# A nanobody against a DUF3343 domain-containing protein from Tissierellia

A tyrosine projecting from a helix marked the site on the target, a DUF3343 domain-containing protein from Tissierellia, against which a nanobody (VHH) was modelled. Neighboring loops and strands completed the surface.

Target sequence, possibly one domain of the protein: MREEKYYIVILESKNHAVQLIYILENLGYKRFRLISAPCQIRAGCDFGIEFKNLSDLKIIKNETNRLNTKIKGIYSIERKNKKKIIRKLNHLI

Starting nanobody sequence: EVQLVESGGGVVQPGGSLRLSCAASGFTVSSYSMSWVRQAPGKGPEWVSAILWLTENTYYADSVKGRFTISRDNSKNTLYLQMNSLRPEDTALYYCAKDLLPLLLGQGGISSQGTLVTVSS

The predicted pose of the binder on its target:
Amino acid sequence: MREEKYYIVILESKNHAVQLIYILENLGYKRFRLISAPCQIRAGCDFGIEFKNLSDLKIIKNETNRLNTKIKGIYSIERKNKKKIIRKLNHLI
Amino acid sequence: EVQLVESGGGVVQPGGSLRLSCAASGFTVSSYSMSWVRQAPGKGPEWVSAILWLTENTYYADSVKGRFTISRDNSKNTLYLQMNSLRPEDTALYYCAKDLLPLLLGQGGISSQGTLVTVSS
Repeated sequence: MREEKYYIVILESKNHAVQLIYILENLGYKRFRLISAPCQIRAGCDFGIEFKNLSDLKIIKNETNRLNTKIKGIYSIERKNKKKIIRKLNHLI
Repeated sequence: EVQLVESGGGVVQPGGSLRLSCAASGFTVSSYSMSWVRQAPGKGPEWVSAILWLTENTYYADSVKGRFTISRDNSKNTLYLQMNSLRPEDTALYYCAKDLLPLLLGQGGISSQGTLVTVSS
């Protein structure tokens, strides 16, 4: 049985998230995705950057700083026993 | 010289469909991430859709997801936006863009005229 775990970074605005995925692709990274943030995480029409390896957070932080914006939230999403578990990781900002 | 020429706009009733085209010259569309951006009267630019060059992933704004489809035809060096189930709030001037970042920040400027889409009964 395969365990599924991934991470989502939420930026100040959806426009910043769109800009970030564009930049990450231009830098040659294939492993980041733009997603609509689940309502359970944040209300409203936010986008997030999905990634699977927590070590990649450094790349996201660097490019977020270059955009002169900031991370509003970091979350882990994990499926255990057919349940979706969401954890807030804002201490990593 | 880089040029982008949009076409396919017009007046259509709610629920109708349109296909926008963006003919590119001076560069190869498949070598760059490409976007559709729209601007409604009295509003700033709104990102609509993108197709990324490396992964070929497509992305859509929530307001158009499920109704619009971005695609490209490399033999014609042309980007497309298929718009279905059109609503009055889709009324805007539509642009394609090779470089999204300056456009969304109001920098870099759009060197094309865009194509006007009007959705009204």

However reasonable they seem, the structures and effects on binding described here were all computed, not measured. Numbering runs sequentially along each chain and follows no antibody scheme. Each variant carried one replacement and was compared with the parent, the best design up to that point.

In the starting model, binder S33, L52 and L100 surrounded that tyrosine, target Y22. Binder L54 and T55 met target E25 and K30, while binder W47 lay against target V18 and F47. Along the strand, binder Y59 rested on target L34, and binder D62 and K65 formed hydrogen bonds to target S36.

## The target helix and the loop beyond it

Replacing L with K at position 52, in CDR2, was disfavored by the calculation. The leucine had nestled against target I21, Y22 and E25, whereas the lysine variant could not be placed reliably. The cost of burying a charge on this partly nonpolar surface may have outweighed any attraction to E25.

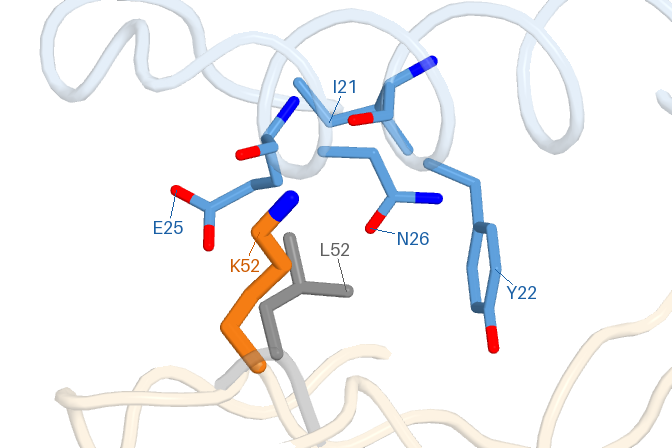
L to K at position 52, laid onto the parent's pose, with the old side chain gray, the new one orange and target I21, Y22, E25 and N26 blue. The close-ups each come from a single predicted structure, whose polar contacts are dashed; the description keeps to bonds found in a majority of the models.

The calculation was indifferent to L to F at position 100, in CDR3, and the parent was retained. Phenylalanine kept the leucine's contacts with target V18 and Y22 and also reached Q19, but the wider coverage brought no clear predicted benefit.

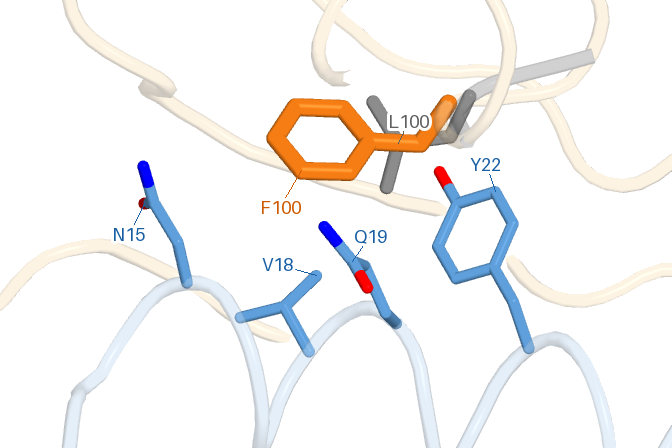
L to F at position 100, with target N15, V18, Q19 and Y22.

A variant with S to W at position 33, in CDR1, was disfavored. Serine had sat directly against target Y22, and with tryptophan no dependable arrangement of the complex emerged. The indole ring was probably too large for the space.

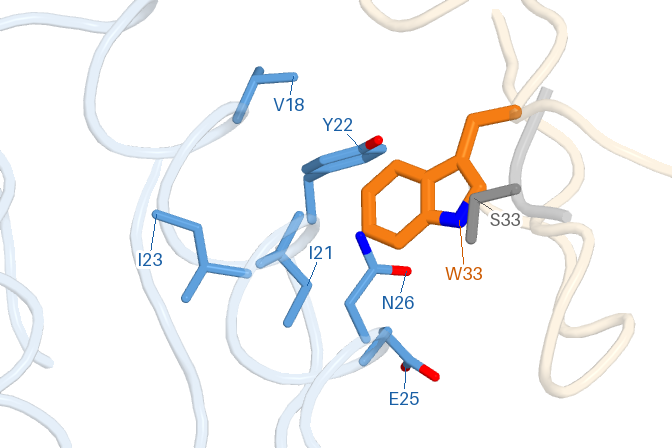
S to W at position 33, with target helix residues including I21, Y22, E25 and N26.

The calculation also disfavored T to N at position 55. Threonine had hydrogen-bonded to target E25 through both backbone and side chain while leaning on E25 and K30. The variant's placement was uncertain, suggesting that asparagine, although polar, could not reproduce that geometry.

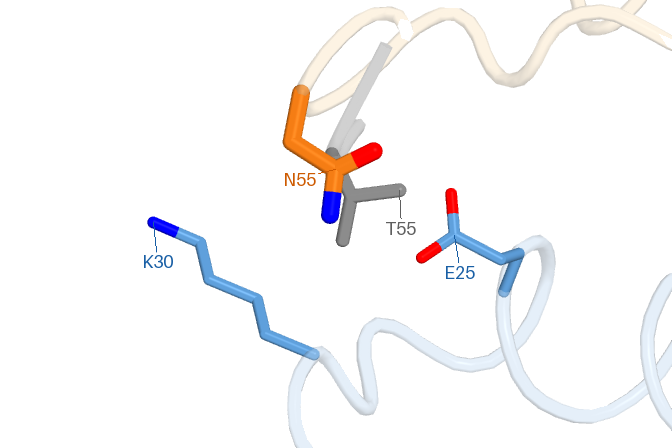
T to N at position 55, overlaid on the parent's pose beside target E25 and K30.

L to Y at position 100 was favored, and this variant became the parent. The side chain now lay against target Q19 and Y22 instead of V18 and Y22. Since phenylalanine had made little difference, the hydroxyl plausibly mattered, perhaps by suiting the polar surroundings of Q19, although no hydrogen bond to the target was seen from it in this model.

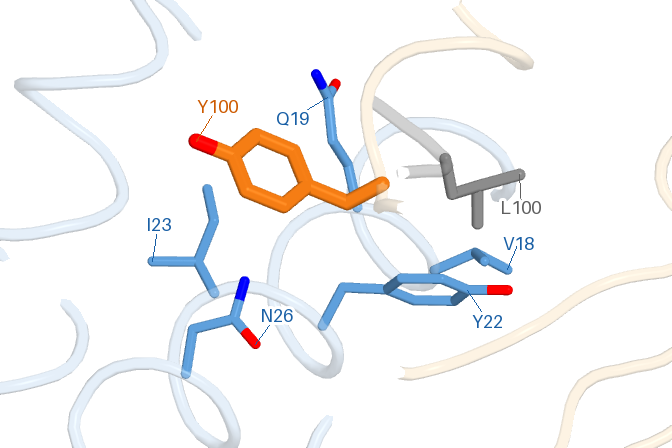
L to Y at position 100, with target V18, Q19, Y22, I23 and N26.

## The target strand

Replacing N with R at position 57 was favored by the calculation and carried forward. Asparagine had only grazed target R33. Arginine lay along it and donated hydrogen bonds to the backbone of target K30 and F32, while binder L54 gained contact with target E25. The longer reach apparently compensated for bringing a positive charge close to that of R33.

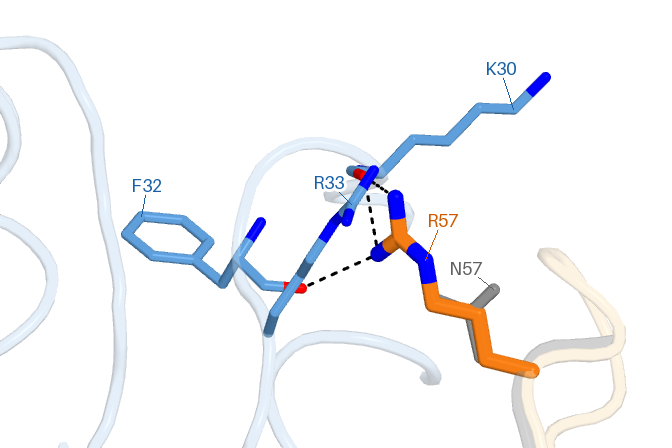
N to R at position 57, with target K30, F32 and R33.

Y to I at position 59 was strongly disfavored. In the parent, tyrosine both rested on target L34 and hydrogen-bonded to its backbone. Isoleucine kept only the nonpolar contact, and binder L54 no longer lay against target E25. A backbone group on a strand can be costly to cover without a polar partner, which may explain the penalty.

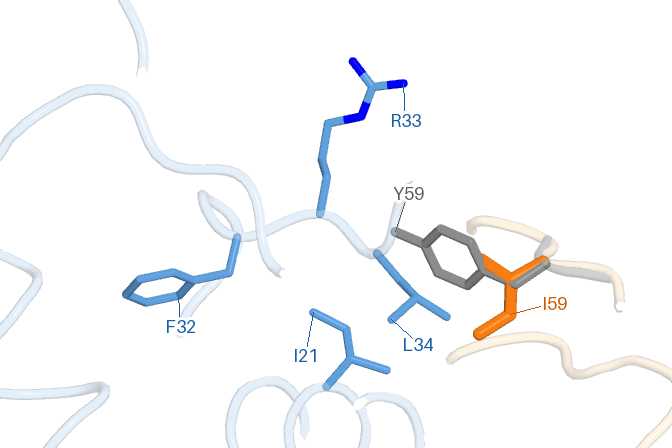
Y to I at position 59, with target I21, F32, R33 and L34.

## The base of CDR1

The calculation favored M to G at position 34, and the glycine was kept. Neither residue made appreciable contact with target Y22, but the adjacent binder S35 gained a hydrogen bond to it. Position 34 normally points into a nanobody's core, so the effect was probably indirect, with a local adjustment bringing S35 into reach.

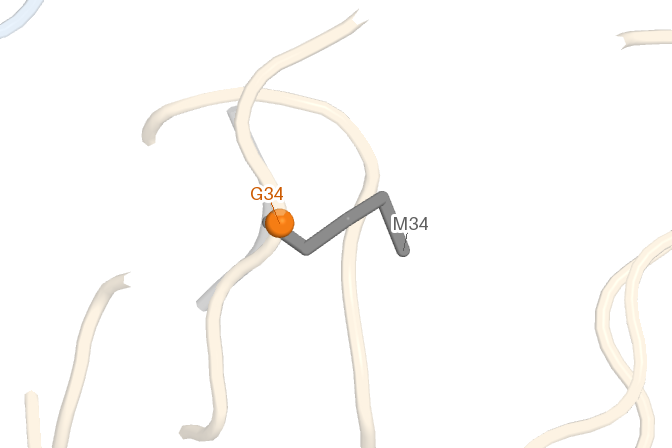
M to G at position 34, with no target residue near enough to be drawn.

From that parent, G to V at position 34 was heavily disfavored. Contact with target Y22 stayed marginal, so the contacts did not explain the result. One possibility is that the branched side chain constrained the backbone around binder S33 and S35.

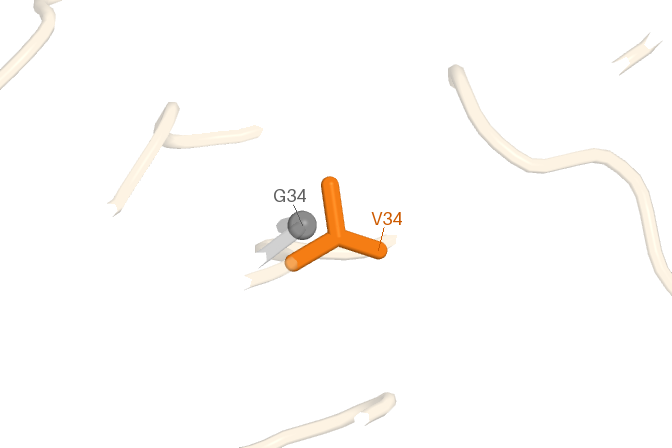
G to V at position 34, with the target too distant to appear.

## CDR2 and its flank against the target strand and loop

Y to I at position 59, now in the parent carrying G34, was again strongly disfavored by the calculation. Tyrosine had held the same backbone hydrogen bond and nonpolar contact with target L34, and this time the isoleucine variant had no trustworthy placement. The repeat supported the inference that hydrophobicity alone was insufficient here.

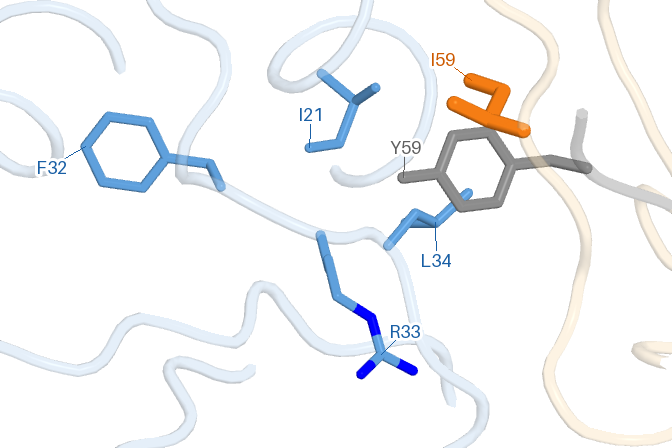
Y to I at position 59, shown beside target I21, F32, R33 and L34.

R to Y at position 57 was neither favored nor disfavored, so arginine stayed. Tyrosine gave up the hydrogen bonds to the backbone of target K30 and F32 but still lay against R33. Contact with R33 may therefore have been what asparagine mainly lacked. Alternatively, relief of charge repulsion may have offset the lost bonds.

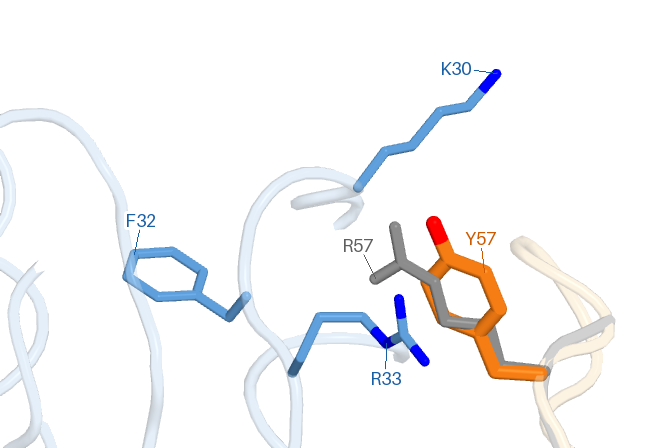
R to Y at position 57, with target K30, F32 and R33.

The calculation disfavored L to N at position 54 by a wide margin. Leucine had covered target E25, G28 and K30 where the helix gives way to a loop, with its backbone hydrogen-bonded to E25. The variant's position on the target was unresolved. Because asparagine offers the same backbone groups, loss of the nonpolar side chain was the likelier cause.

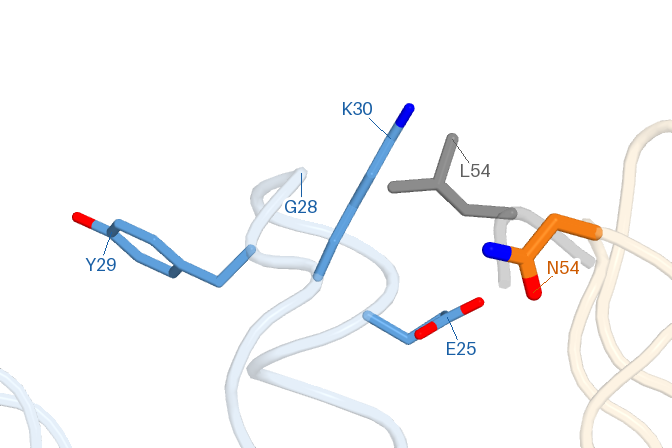
L to N at position 54, superimposed on the parent's pose with target E25, G28, Y29 and K30.

## CDR3 against the target helix

L to P at position 101 was strongly favored and gave the next parent. The leucine, which had touched target Q19 and L67 in the starting model, by now had no consistent partner, and proline merely brushed target Y22. However, binder Y100 gained a hydrogen bond to the backbone of target N15. Proline restricts backbone rotation and may have held CDR3 in a shape that positioned its neighbor.

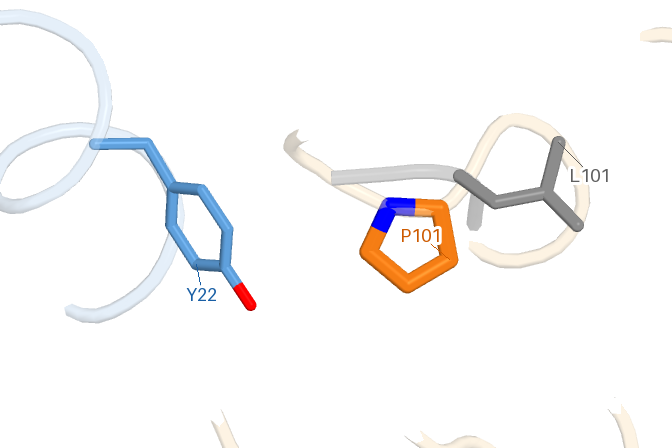
L to P at position 101, with target Y22.

The variant with Y to A at position 100 was disfavored. Tyrosine had spanned target V18, Q19 and Y22 and bonded to the N15 backbone, whereas alanine reached only Y22. Binder L52 gained contact with target Y22, which evidently did not make up for the missing ring and hydroxyl.

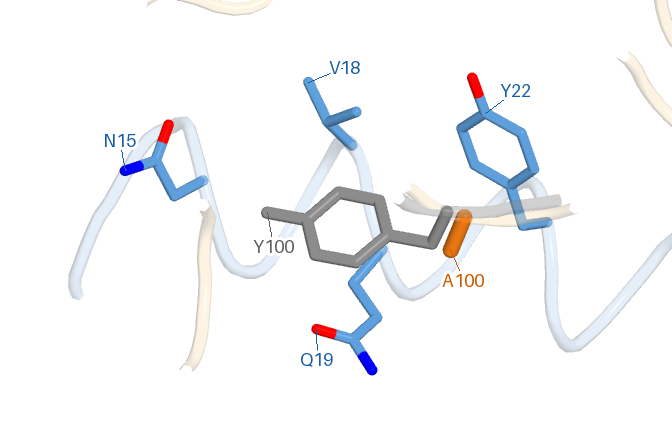
Y to A at position 100, with target N15, V18, Q19 and Y22.

## CDR1 and CDR2 around target Y22 and E25

Replacing S with M at position 33 was sharply disfavored by the calculation. Serine's contact with target Y22 gave way to a complex that could not be modelled with confidence. As both flexible methionine and rigid tryptophan were disfavored, size seemed to be the constraint.

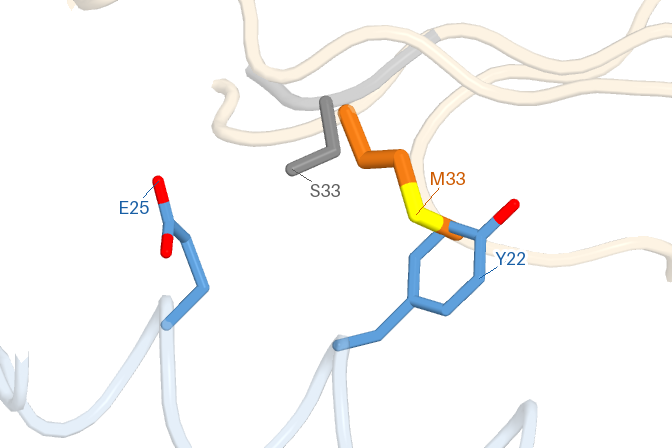
S to M at position 33, laid onto the parent's pose with target Y22 and E25.

In the parent carrying P101, L to N at position 54 remained strongly disfavored. Leucine had retained its contacts with target E25, G28 and K30 and its backbone hydrogen bond to E25, and the variant again lacked a reliable placement. The change in CDR3 had apparently not made this CDR2 side chain dispensable.

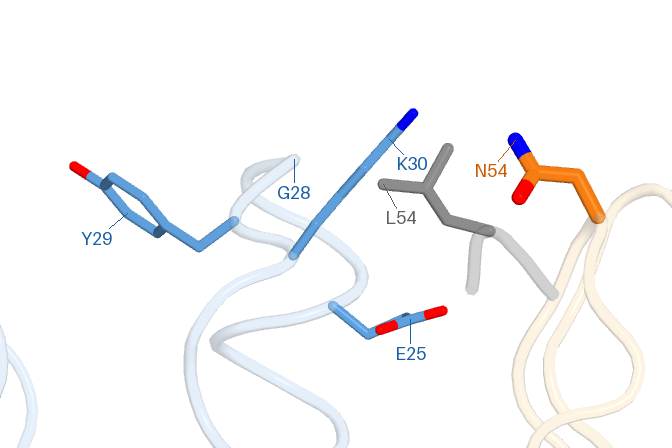
L to N at position 54, overlaid on the parent's pose beside target E25, G28, Y29 and K30.

## The whole interface

The best design combined M to G at position 34, N to R at position 57, L to Y at position 100 and L to P at position 101. The calculation strongly favored it over the starting nanobody, and its interface was predicted with confidence.

Final nanobody sequence: EVQLVESGGGVVQPGGSLRLSCAASGFTVSSYSGSWVRQAPGKGPEWVSAILWLTERTYYADSVKGRFTISRDNSKNTLYLQMNSLRPEDTALYYCAKDYPPLLLGQGGISSQGTLVTVSS

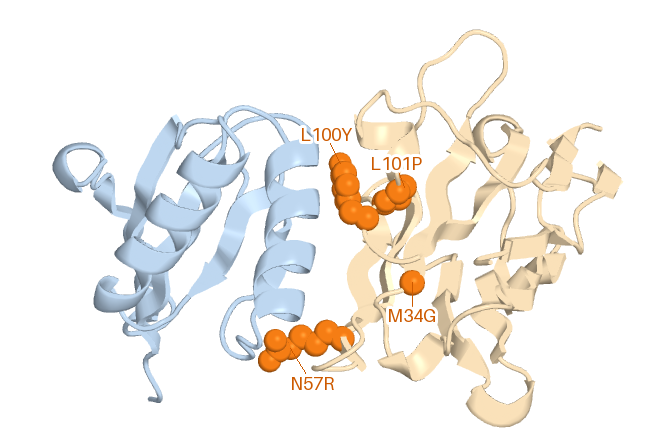
The final complex, with the target pale blue, the binder pale orange and the side chains that differ from the start as orange spheres.

The predictions favored a binder that enclosed target Y22 without crowding it. In the final model, binder S33, A50 and Y100 lay against that residue, and binder S35 and W47 hydrogen-bonded to it. Position 33 suited a small side chain, and position 100 a tyrosine able to cover the helix and reach the backbone of target N15. Glycine at 34 and proline at 101 appeared to help by positioning their neighbors.

Around target E25 and K30, the preference was for nonpolar leucine at binder position 54 and hydrogen-bonding threonine at 55, with leucine at 52 alongside. The strand suited a large residue at 57, arginine or tyrosine, against target R33, and a tyrosine at 59 that bonded to the backbone of target L34. Hydrogen bonds from binder W53 and D99 to target N26, and from binder D62 to target S36, rounded out the modelled interface but were not tested by replacement.

On these predictions, the choices to avoid in the binder were bulk at 33, valine at 34, lysine at 52, asparagine at 54 or 55, and the loss of tyrosine to isoleucine at 59 or to alanine at 100.